The antibody in this run covers a patch on a glutaredoxin domain-containing protein from Cryptosporidium. A short stretch of strand runs through the middle, flanked by helices and the target's C-terminal tail, and the surface mixes hydrophobic side chains with charged ones.

Target sequence: MNSIKLLVESFISSGDICVISKSYCPYCIKAINSLKSAGYSPLVMQIDGRVDTKEIQDYCRELTGSGTVPRVFVKGRFIGGCDDTLKLLEDGSLSSFVETI

Starting Fv: VH: EVQLQESGPSLVKPSQTLSLTCSVTGDSVSSKLWSWIRKFPGNKLEYMGYILLSGGAVYHPSLKSRISITRDTSKNQYYLQLNSVTTEDTATYYCASWTFVVWGAGTTVTVSS VL: DIVLTQSPATLSVTPGDSVSLSCRASQSVVKALHWYQQKSHESPRLLIKYASKSMSGIPSRFSGSGSGTDFTLSINSVETEDFGMYFCQQTRGVIPTFGGGTKLEIK

Here is the predicted structure of the unmutated complex.
């Protein structure tokens, strides 16, 4: 658990927008592509095919309330899944959460 | 201009449920992420949780078993429920935007028999 | 949880003095450290975000610095309106945490 916590927390703080994803998931693909189309450069952790996939999803459930994918983070803060991300993109709100450092 | 205002009881008995309302003006409650924060006697601040655009919520781990944050888009409000309160839940409760730029004025809740 | 330790707990000064308030994190928050002012019977007011970025409308006498675990809020030439509580906050984690505060009071 401590190693999974360190893995996830290190990843979600490694860039402005970070996505915990499964490569075959249509919602993950849609969220990532919509972010790229809007001009963002999300960092992506693909968790399918890992030996610790279940443990990562269990930690995401503790952290965000659900182990489903995608899990989308801005500046280390959880903003939601695919639907949440698309709504923020549609109304232009996402840019106010992302800041240059 | 976005404004937030807390409302609810100032006194709640131990073991009861604390229920607070945040009224949002100048923006839609369903278009942003919104938070609850509390300040204990002695000036300790605790972030309690927030509500997502989907209506799901994210909670402080220590509160997860007894907290609920919900909203009502027709009333443009979001809510805090805290079950099974004790005197340790006595605090000033604030609603705030997820970015922490906009805060309500705060409402003081005392838990006492 | 990331613990933020503010020092001193109380700082007594005369208007016109320059002061520094300290916030130390139990682990690195990089630059995800923010400063708030709270006066009696008011809500917190965000002064500085991301260690050093002043919010719009904040007097230039307020400045922030630091990275990692050690952060400072500086008030150059304290004015009478500046007395009150000052809190640091980190947002590196999904759930933010706050420091215990520094009370700035008139000497």
């Amino acid at each position: 658990m401590n190693s999974i916590k360190l893995l996830v927390e290190s990843f979600i703080s490694s860039g402005d927008i970070c996505v915990i994803s499964k490569s075959y998931c249509p919602y993950c693909i849609k969220a990532i592509n919509s972010l790229k189309s809007a001009g963002y450069s999300p960092l992506v952790m693909q968790i399918d095919g890992r030996v610790d996939t279940k443990e990562i999803q269990d930690y995401c459930r503790e952290l965000t309330g659900s182990g489903t994918v995608p899990r989308v983070f801005v500046k280390g803060r959880f903003i939601g899944g695919c639907d949440d991300t698309l709504k923020l993109l549609e109304d232009g709100s996402l840019s106010s959460f992302v800041e240059t450092i | 201009e976005v404004q937030l205002q807390e409302s609810g009881p100032s006194l709640v008995k131990p073991s009861q449920t604390l229920s607070l309302t945040c009224s949002v003006t100048g923006d839609s409650v369903s278009s942003k992420l919104w938070s609850w924060i509390r300040k204990f006697p002695g000036n300790k601040l605790e972030y309690m949780g927030y509500i997502l655009l989907s209506g799901g919520a994210v909670y402080h781990p220590s509160l997860k078993s007894r907290i609920s944050i919900t909203r009502d888009t027709s009333k443009n409000q979001y809510y805090l429920q805290l079950n099974s309160v004790t005197t340790e839940d006595t605090a000033t409760y604030y609603c705030a935007s997820w970015t922490f730029v906009v805060w309500g004025a705060g409402t003081t809740v005392t838990v006492s028999s | 949880d990331i613990v933020l330790t503010q020092s001193p707990a109380t700082l007594s000064v005369t208007p016109g003095d320059s002061v520094s308030l300290s916030c130390r994190a139990s682990q690195s928050v990089v630059k995800a450290l923010h400063w708030y002012q709270q006066k009696s019977h008011e809500s917190p007011r965000l002064l500085i975000k991301y260690a050093s970025k002043s919010m719009s409308g904040i007097p230039s006498r307020f400045s922030g610095s630091g990275s990692g675990t050690d952060f400072t809020l500086s008030i150059n030439s304290v004015e009478t309106e500046d007395f009150g509580m000052y809190f640091c906050q980190q947002t590196r984690g999904v759930i933010p945490t706050f420091g215990g505060g520094t009370k700035l009071e008139i000497k």

Numbering is sequential along each chain. Binder residues are marked VH or VL, and unmarked residues belong to the target. At the start, the VH CDR-H2 loop lies across Phe78, Ile79 and Gly80 and reaches Asp84. CDR-H3 meets Arg77, Ile79 and Phe97, while VL touches Ser13, Leu63, Phe73, Arg77, Phe78 and Ile101.

Every structure and binding outcome here is a computer model's judgment, not a measurement.

## Round 1: VL position 91

Where does VL Thr91Ser land relative to the starting design? Below it, in predicted binding. The CDR-L3 threonine rests against Arg77, whereas serine, a methyl group smaller, only grazes that area. VH Tyr50 and VL Val94 also lose side-chain contact with Phe78, suggesting a looser fit around the central strand. The starting design remains the current lead.

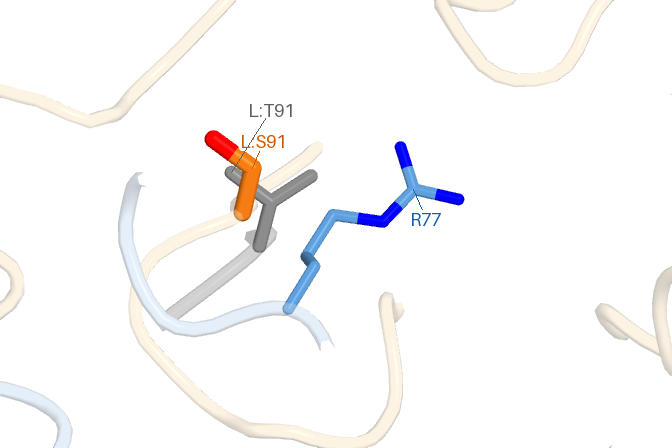
VL Thr91Ser beside Arg77, with the old side chain in gray, the new one in orange and target residues in blue. The close-ups each come from a single predicted structure, whose polar contacts are dashed; a bond that most other predictions lack is treated as absent in the text.

## Round 2: VH position 99

What does VH Thr99Leu do to affinity? Predicted affinity decreases, so the substitution is dropped. Both side chains reach Phe97 from CDR-H3, but VH Tyr50 no longer nestles against Phe78. The longer leucine may nudge the binder out of position, though the local contacts offer little explanation.

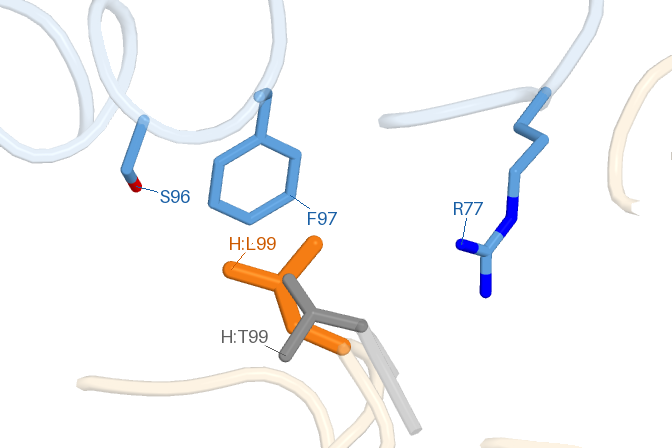
VH Thr99Leu with Arg77, Ser96 and Phe97.

## Round 3: VH position 52

Would VH Leu52Tyr bind any differently from the current lead? Yes, more weakly, according to the model. Leucine spans Phe78, Ile79 and Gly80. Tyrosine adds a hydrogen bond to the Thr64 backbone but gives up Ile79, and VL Val94 loses Phe78. Despite new contacts elsewhere, the ring seems to suit this stretch less well, and leucine stays.

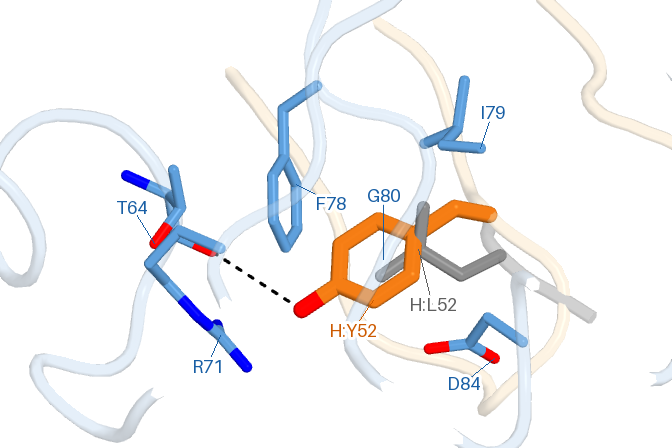
VH Leu52Tyr with Thr64, Phe78, Ile79 and Gly80.

## Round 4: VL positions 91 and 93

What follows for target engagement from VL Thr91Ser together with VL Gly93Arg? Stronger engagement is predicted. The glycine only skims Gly76 and Arg77, while arginine reaches a helix and forms a salt bridge with Glu9. VL Ser91 this time holds its contact with Arg77. Since the serine alone was unfavorable, the new charge pair is the likely source of the gain. Both substitutions enter the current lead.

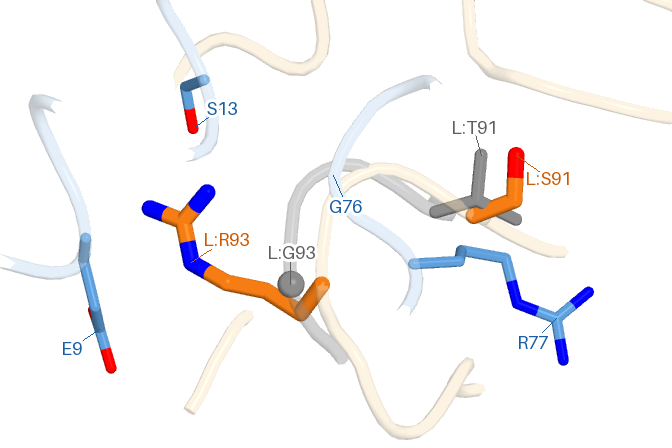
VL Gly93Arg and VL Thr91Ser with Glu9, Ser13, Gly76 and Arg77.

## Round 5: VH position 54

Is the binder weaker or stronger with VH Ser54Asn? Weaker, by prediction. Serine hydrogen-bonds to Asp84 through both its backbone and its hydroxyl. Asparagine keeps the backbone bond, but its side chain merely leans on the aspartate, and VH Leu52 slips off Gly80. A short hydroxyl seems better placed for this carboxylate than a longer amide, and serine is retained.

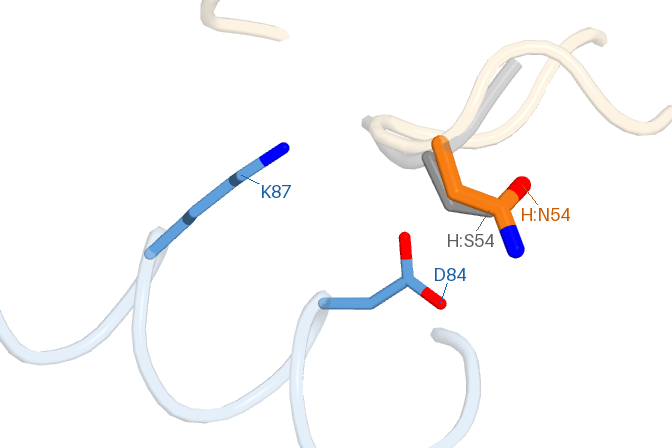
VH Ser54Asn with Asp84 and Lys87.

## Round 6: VL positions 52 and 96

How does VL Ser52Trp plus VL Pro96Asn compare with the current lead? Its computed binding falls far below. Neither residue at VL 52, in CDR-L2, makes lasting contact with the target. VL Pro96 sits against Arg77, which asparagine hardly reaches. Removing proline may also relax CDR-L3, but the two effects cannot be separated. Neither substitution is kept.

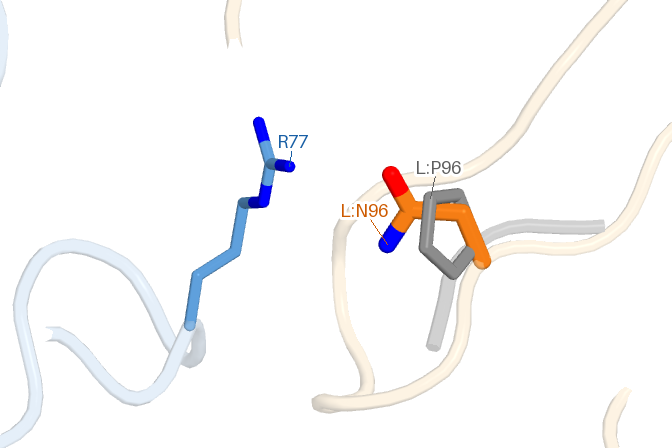
VL Pro96Asn with Arg77.

## Round 7: VL positions 55 and 96

How do VL Met55Val and VL Pro96Asp affect affinity? Predicted affinity drops sharply, and the pair is discarded. VL 55 has no stable target contact in either form. Aspartate replaces proline's snug contact with a salt bridge to Arg77, which looks attractive on paper. Proline's shape may matter more than a complementary charge, although both proline replacements come with a second substitution that could be responsible.

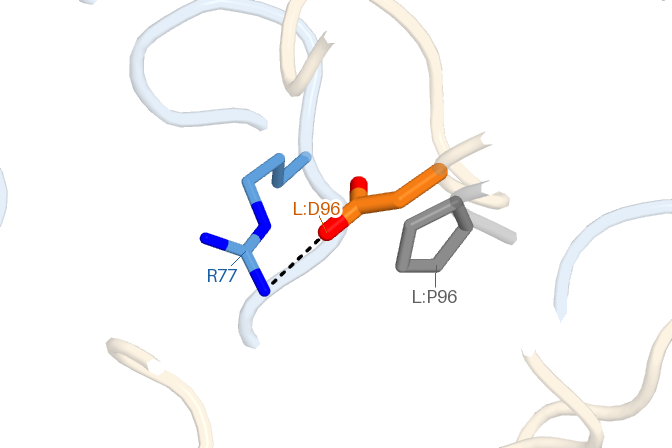
VL Pro96Asp with Arg77.

## Round 8: VH position 100

Would VH Phe100Leu change how the binder holds the target? Yes, it is expected to bind more strongly. In the current lead the phenylalanine only brushes Arg77, and leucine makes no persistent target contact. Meanwhile, Arg77 trades a hydrogen bond with the VH Trp98 backbone for one with the VL Val94 backbone. The benefit is probably indirect, perhaps from the loops settling differently. Leucine is carried forward.

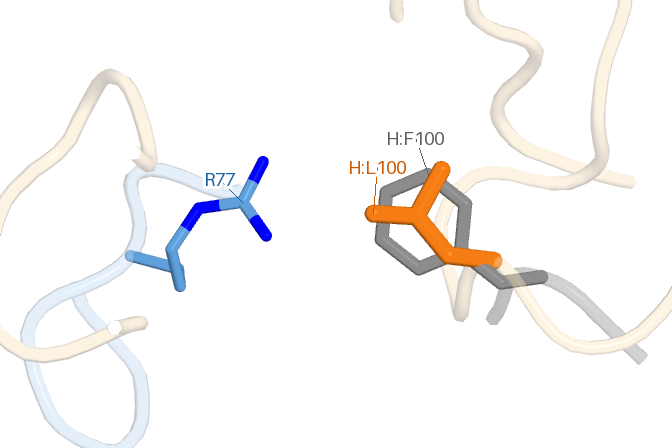
VH Phe100Leu with Arg77.

## Round 9: VL position 92

What would VL Arg92Thr mean for target engagement? Probably no change, the model suggests. Arginine lies against Ser13, while threonine makes only glancing contact with Lys75 and Gly76. The Ser13 contact therefore appears dispensable. With no predicted gain, arginine stays.

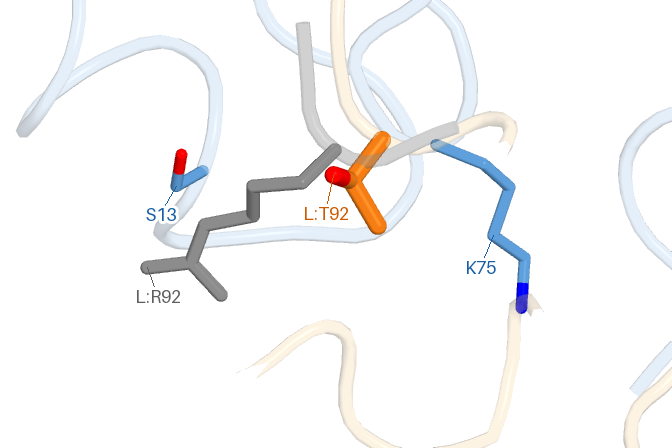
VL Arg92Thr with Ser13 and Lys75.

## Round 10: VH position 54 and VL position 91

Weaker or stronger with VH Ser54Leu and VL Ser91Arg? Much weaker, as modelled. Leucine lies against Asp83 and Asp84 and keeps the backbone bond, but has no hydroxyl to offer the carboxylate. The new arginine puts a positive charge close to Arg77, where serine fitted without repulsion. Either could hurt, and added contacts with Thr100 and Ile101 do not compensate. Both serines remain.

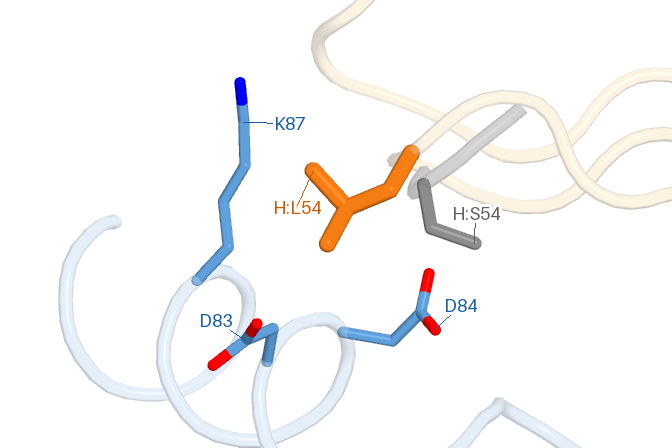
VH Ser54Leu with Asp83, Asp84 and Lys87.

## Round 11: VH position 58

Where does VH Val58Tyr stand against the current lead? Far below it in predicted binding. Valine tucks against Thr64 and Phe78. With tyrosine, the model cannot place the binder reliably, so there are no trustworthy new contacts to read. The ring may simply be too large for this spot, and valine stays.

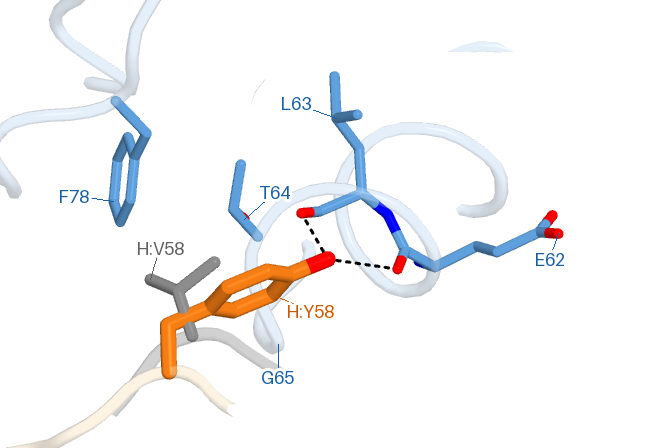
VH Val58Tyr with Glu62, Leu63, Thr64, Gly65 and Phe78.

## Round 12: VH position 98

What is the effect of VH Trp98Phe on affinity? Computed affinity increases. Phenylalanine meets the same residues as tryptophan, namely Arg77, Ile79 and Phe97, and VL Lys53 gains a hydrogen bond to the Ile101 backbone. The smaller ring may fill this largely hydrophobic site while letting the target's tail sit better against VL. This variant becomes the current lead.

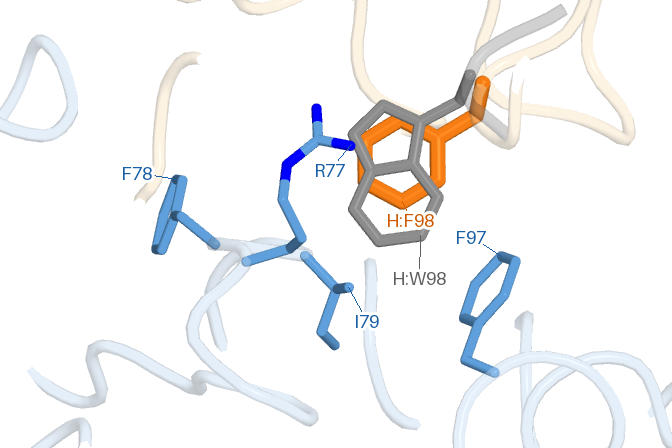
VH Trp98Phe with Arg77, Phe78, Ile79 and Phe97.

## Round 13: VL position 50

Would VL Tyr50His bind differently from the current lead? No, the prediction is essentially the same. Tyrosine rests on Thr100. Histidine touches Thr100 and Ile101 and hydrogen-bonds to their backbone, but VL Lys53 loses its hold on Ile101. One grip on the tail seems to replace another, and tyrosine is kept.

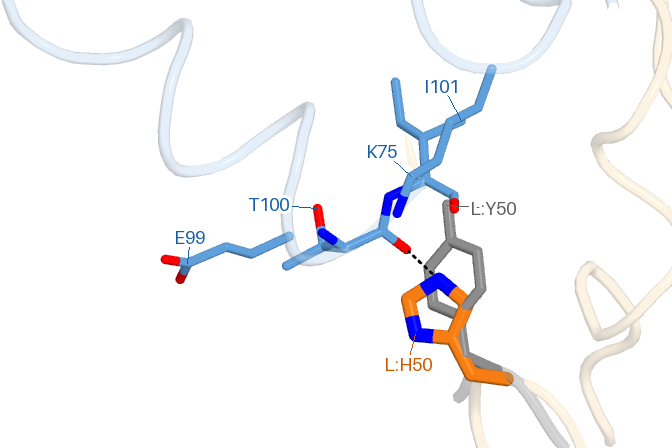
VL Tyr50His with Lys75, Glu99, Thr100 and Ile101.

## Round 14: VH position 98 and VL position 93

What do VH Phe98Leu and VL Arg93Ser imply for target engagement? Weaker engagement is predicted, so neither is adopted. Leucine keeps Arg77 and Phe97 and adds a backbone hydrogen bond to Arg77, but misses Ile79. Serine gives up the salt bridge to Glu9. Elsewhere, VH Leu33 loses Phe97 and VL Val94 loses its backbone bond with Gly76. Both the thinner hydrophobic contact and the missing charge are plausible causes.

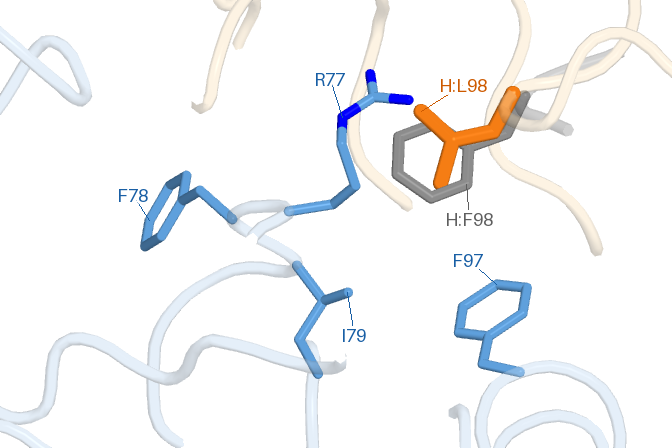
VH Phe98Leu with Arg77, Phe78, Ile79 and Phe97.

## Round 15: VH position 99

Is binding weaker or stronger with VH Thr99Val? Neither, by prediction. Valine has nearly threonine's shape, keeps the Phe97 contact and also reaches Ile101. Taken with the earlier leucine result, this suggests that a compact, beta-branched side chain matters more here than the hydroxyl. Threonine stays.

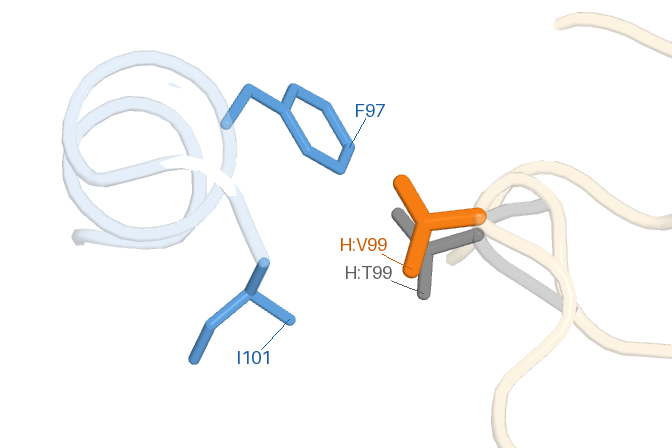
VH Thr99Val with Phe97 and Ile101.

## The resulting design

The best design overall is the one from round 12, carrying VH Trp98Phe, VH Phe100Leu, VL Thr91Ser and VL Gly93Arg. It is predicted to bind far better than the starting design, with a confidently modelled interface.

Final Fv: VH: EVQLQESGPSLVKPSQTLSLTCSVTGDSVSSKLWSWIRKFPGNKLEYMGYILLSGGAVYHPSLKSRISITRDTSKNQYYLQLNSVTTEDTATYYCASFTLVVWGAGTTVTVSS VL: DIVLTQSPATLSVTPGDSVSLSCRASQSVVKALHWYQQKSHESPRLLIKYASKSMSGIPSRFSGSGSGTDFTLSINSVETEDFGMYFCQQSRRVIPTFGGGTKLEIK

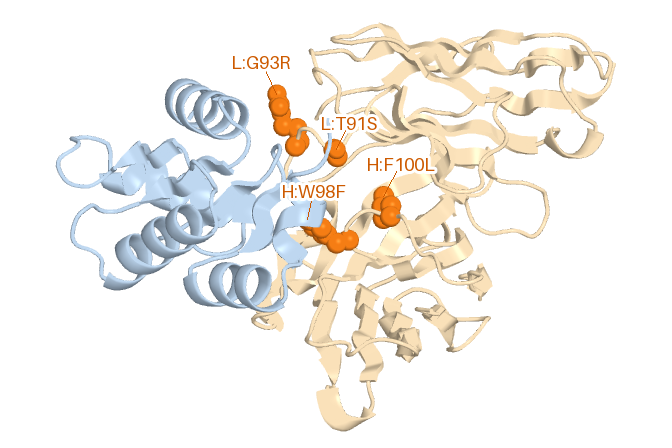
The whole final complex, with the target in pale blue, the binder in pale orange and side chains that differ from the start as orange spheres.

## What this target wants

The predictions favor closely fitted hydrophobic side chains over the central strand and Phe97. That means leucine at VH 52, valine at VH 58, phenylalanine at VH 98 and threonine or valine at VH 99. VL Val94 covers Leu63, Phe73 and Phe78 throughout the final interface's CDR-L3 side, although it is never varied. Just off the contact surface, leucine is preferred to phenylalanine at VH 100.

Around this core, the predictions favor serine at VH 54 to hydrogen-bond with Asp84, and arginine at VL 93 to pair with Glu9. Arg77 appears best served by the hydrogen bond from VH Tyr47, proline at VL 96 and a small, uncharged residue at VL 91. VL 50 and VL 92 tolerate the alternatives tried.

The changes to avoid are extra bulk at VH 52, 58 and 99 and loss of the VH 54 hydroxyl. Paired substitutions also argue, less firmly, against replacing VL Pro96 or placing a positive charge beside Arg77. On this surface, a new hydrogen bond or salt bridge does not guarantee better predicted binding if it costs an existing close fit.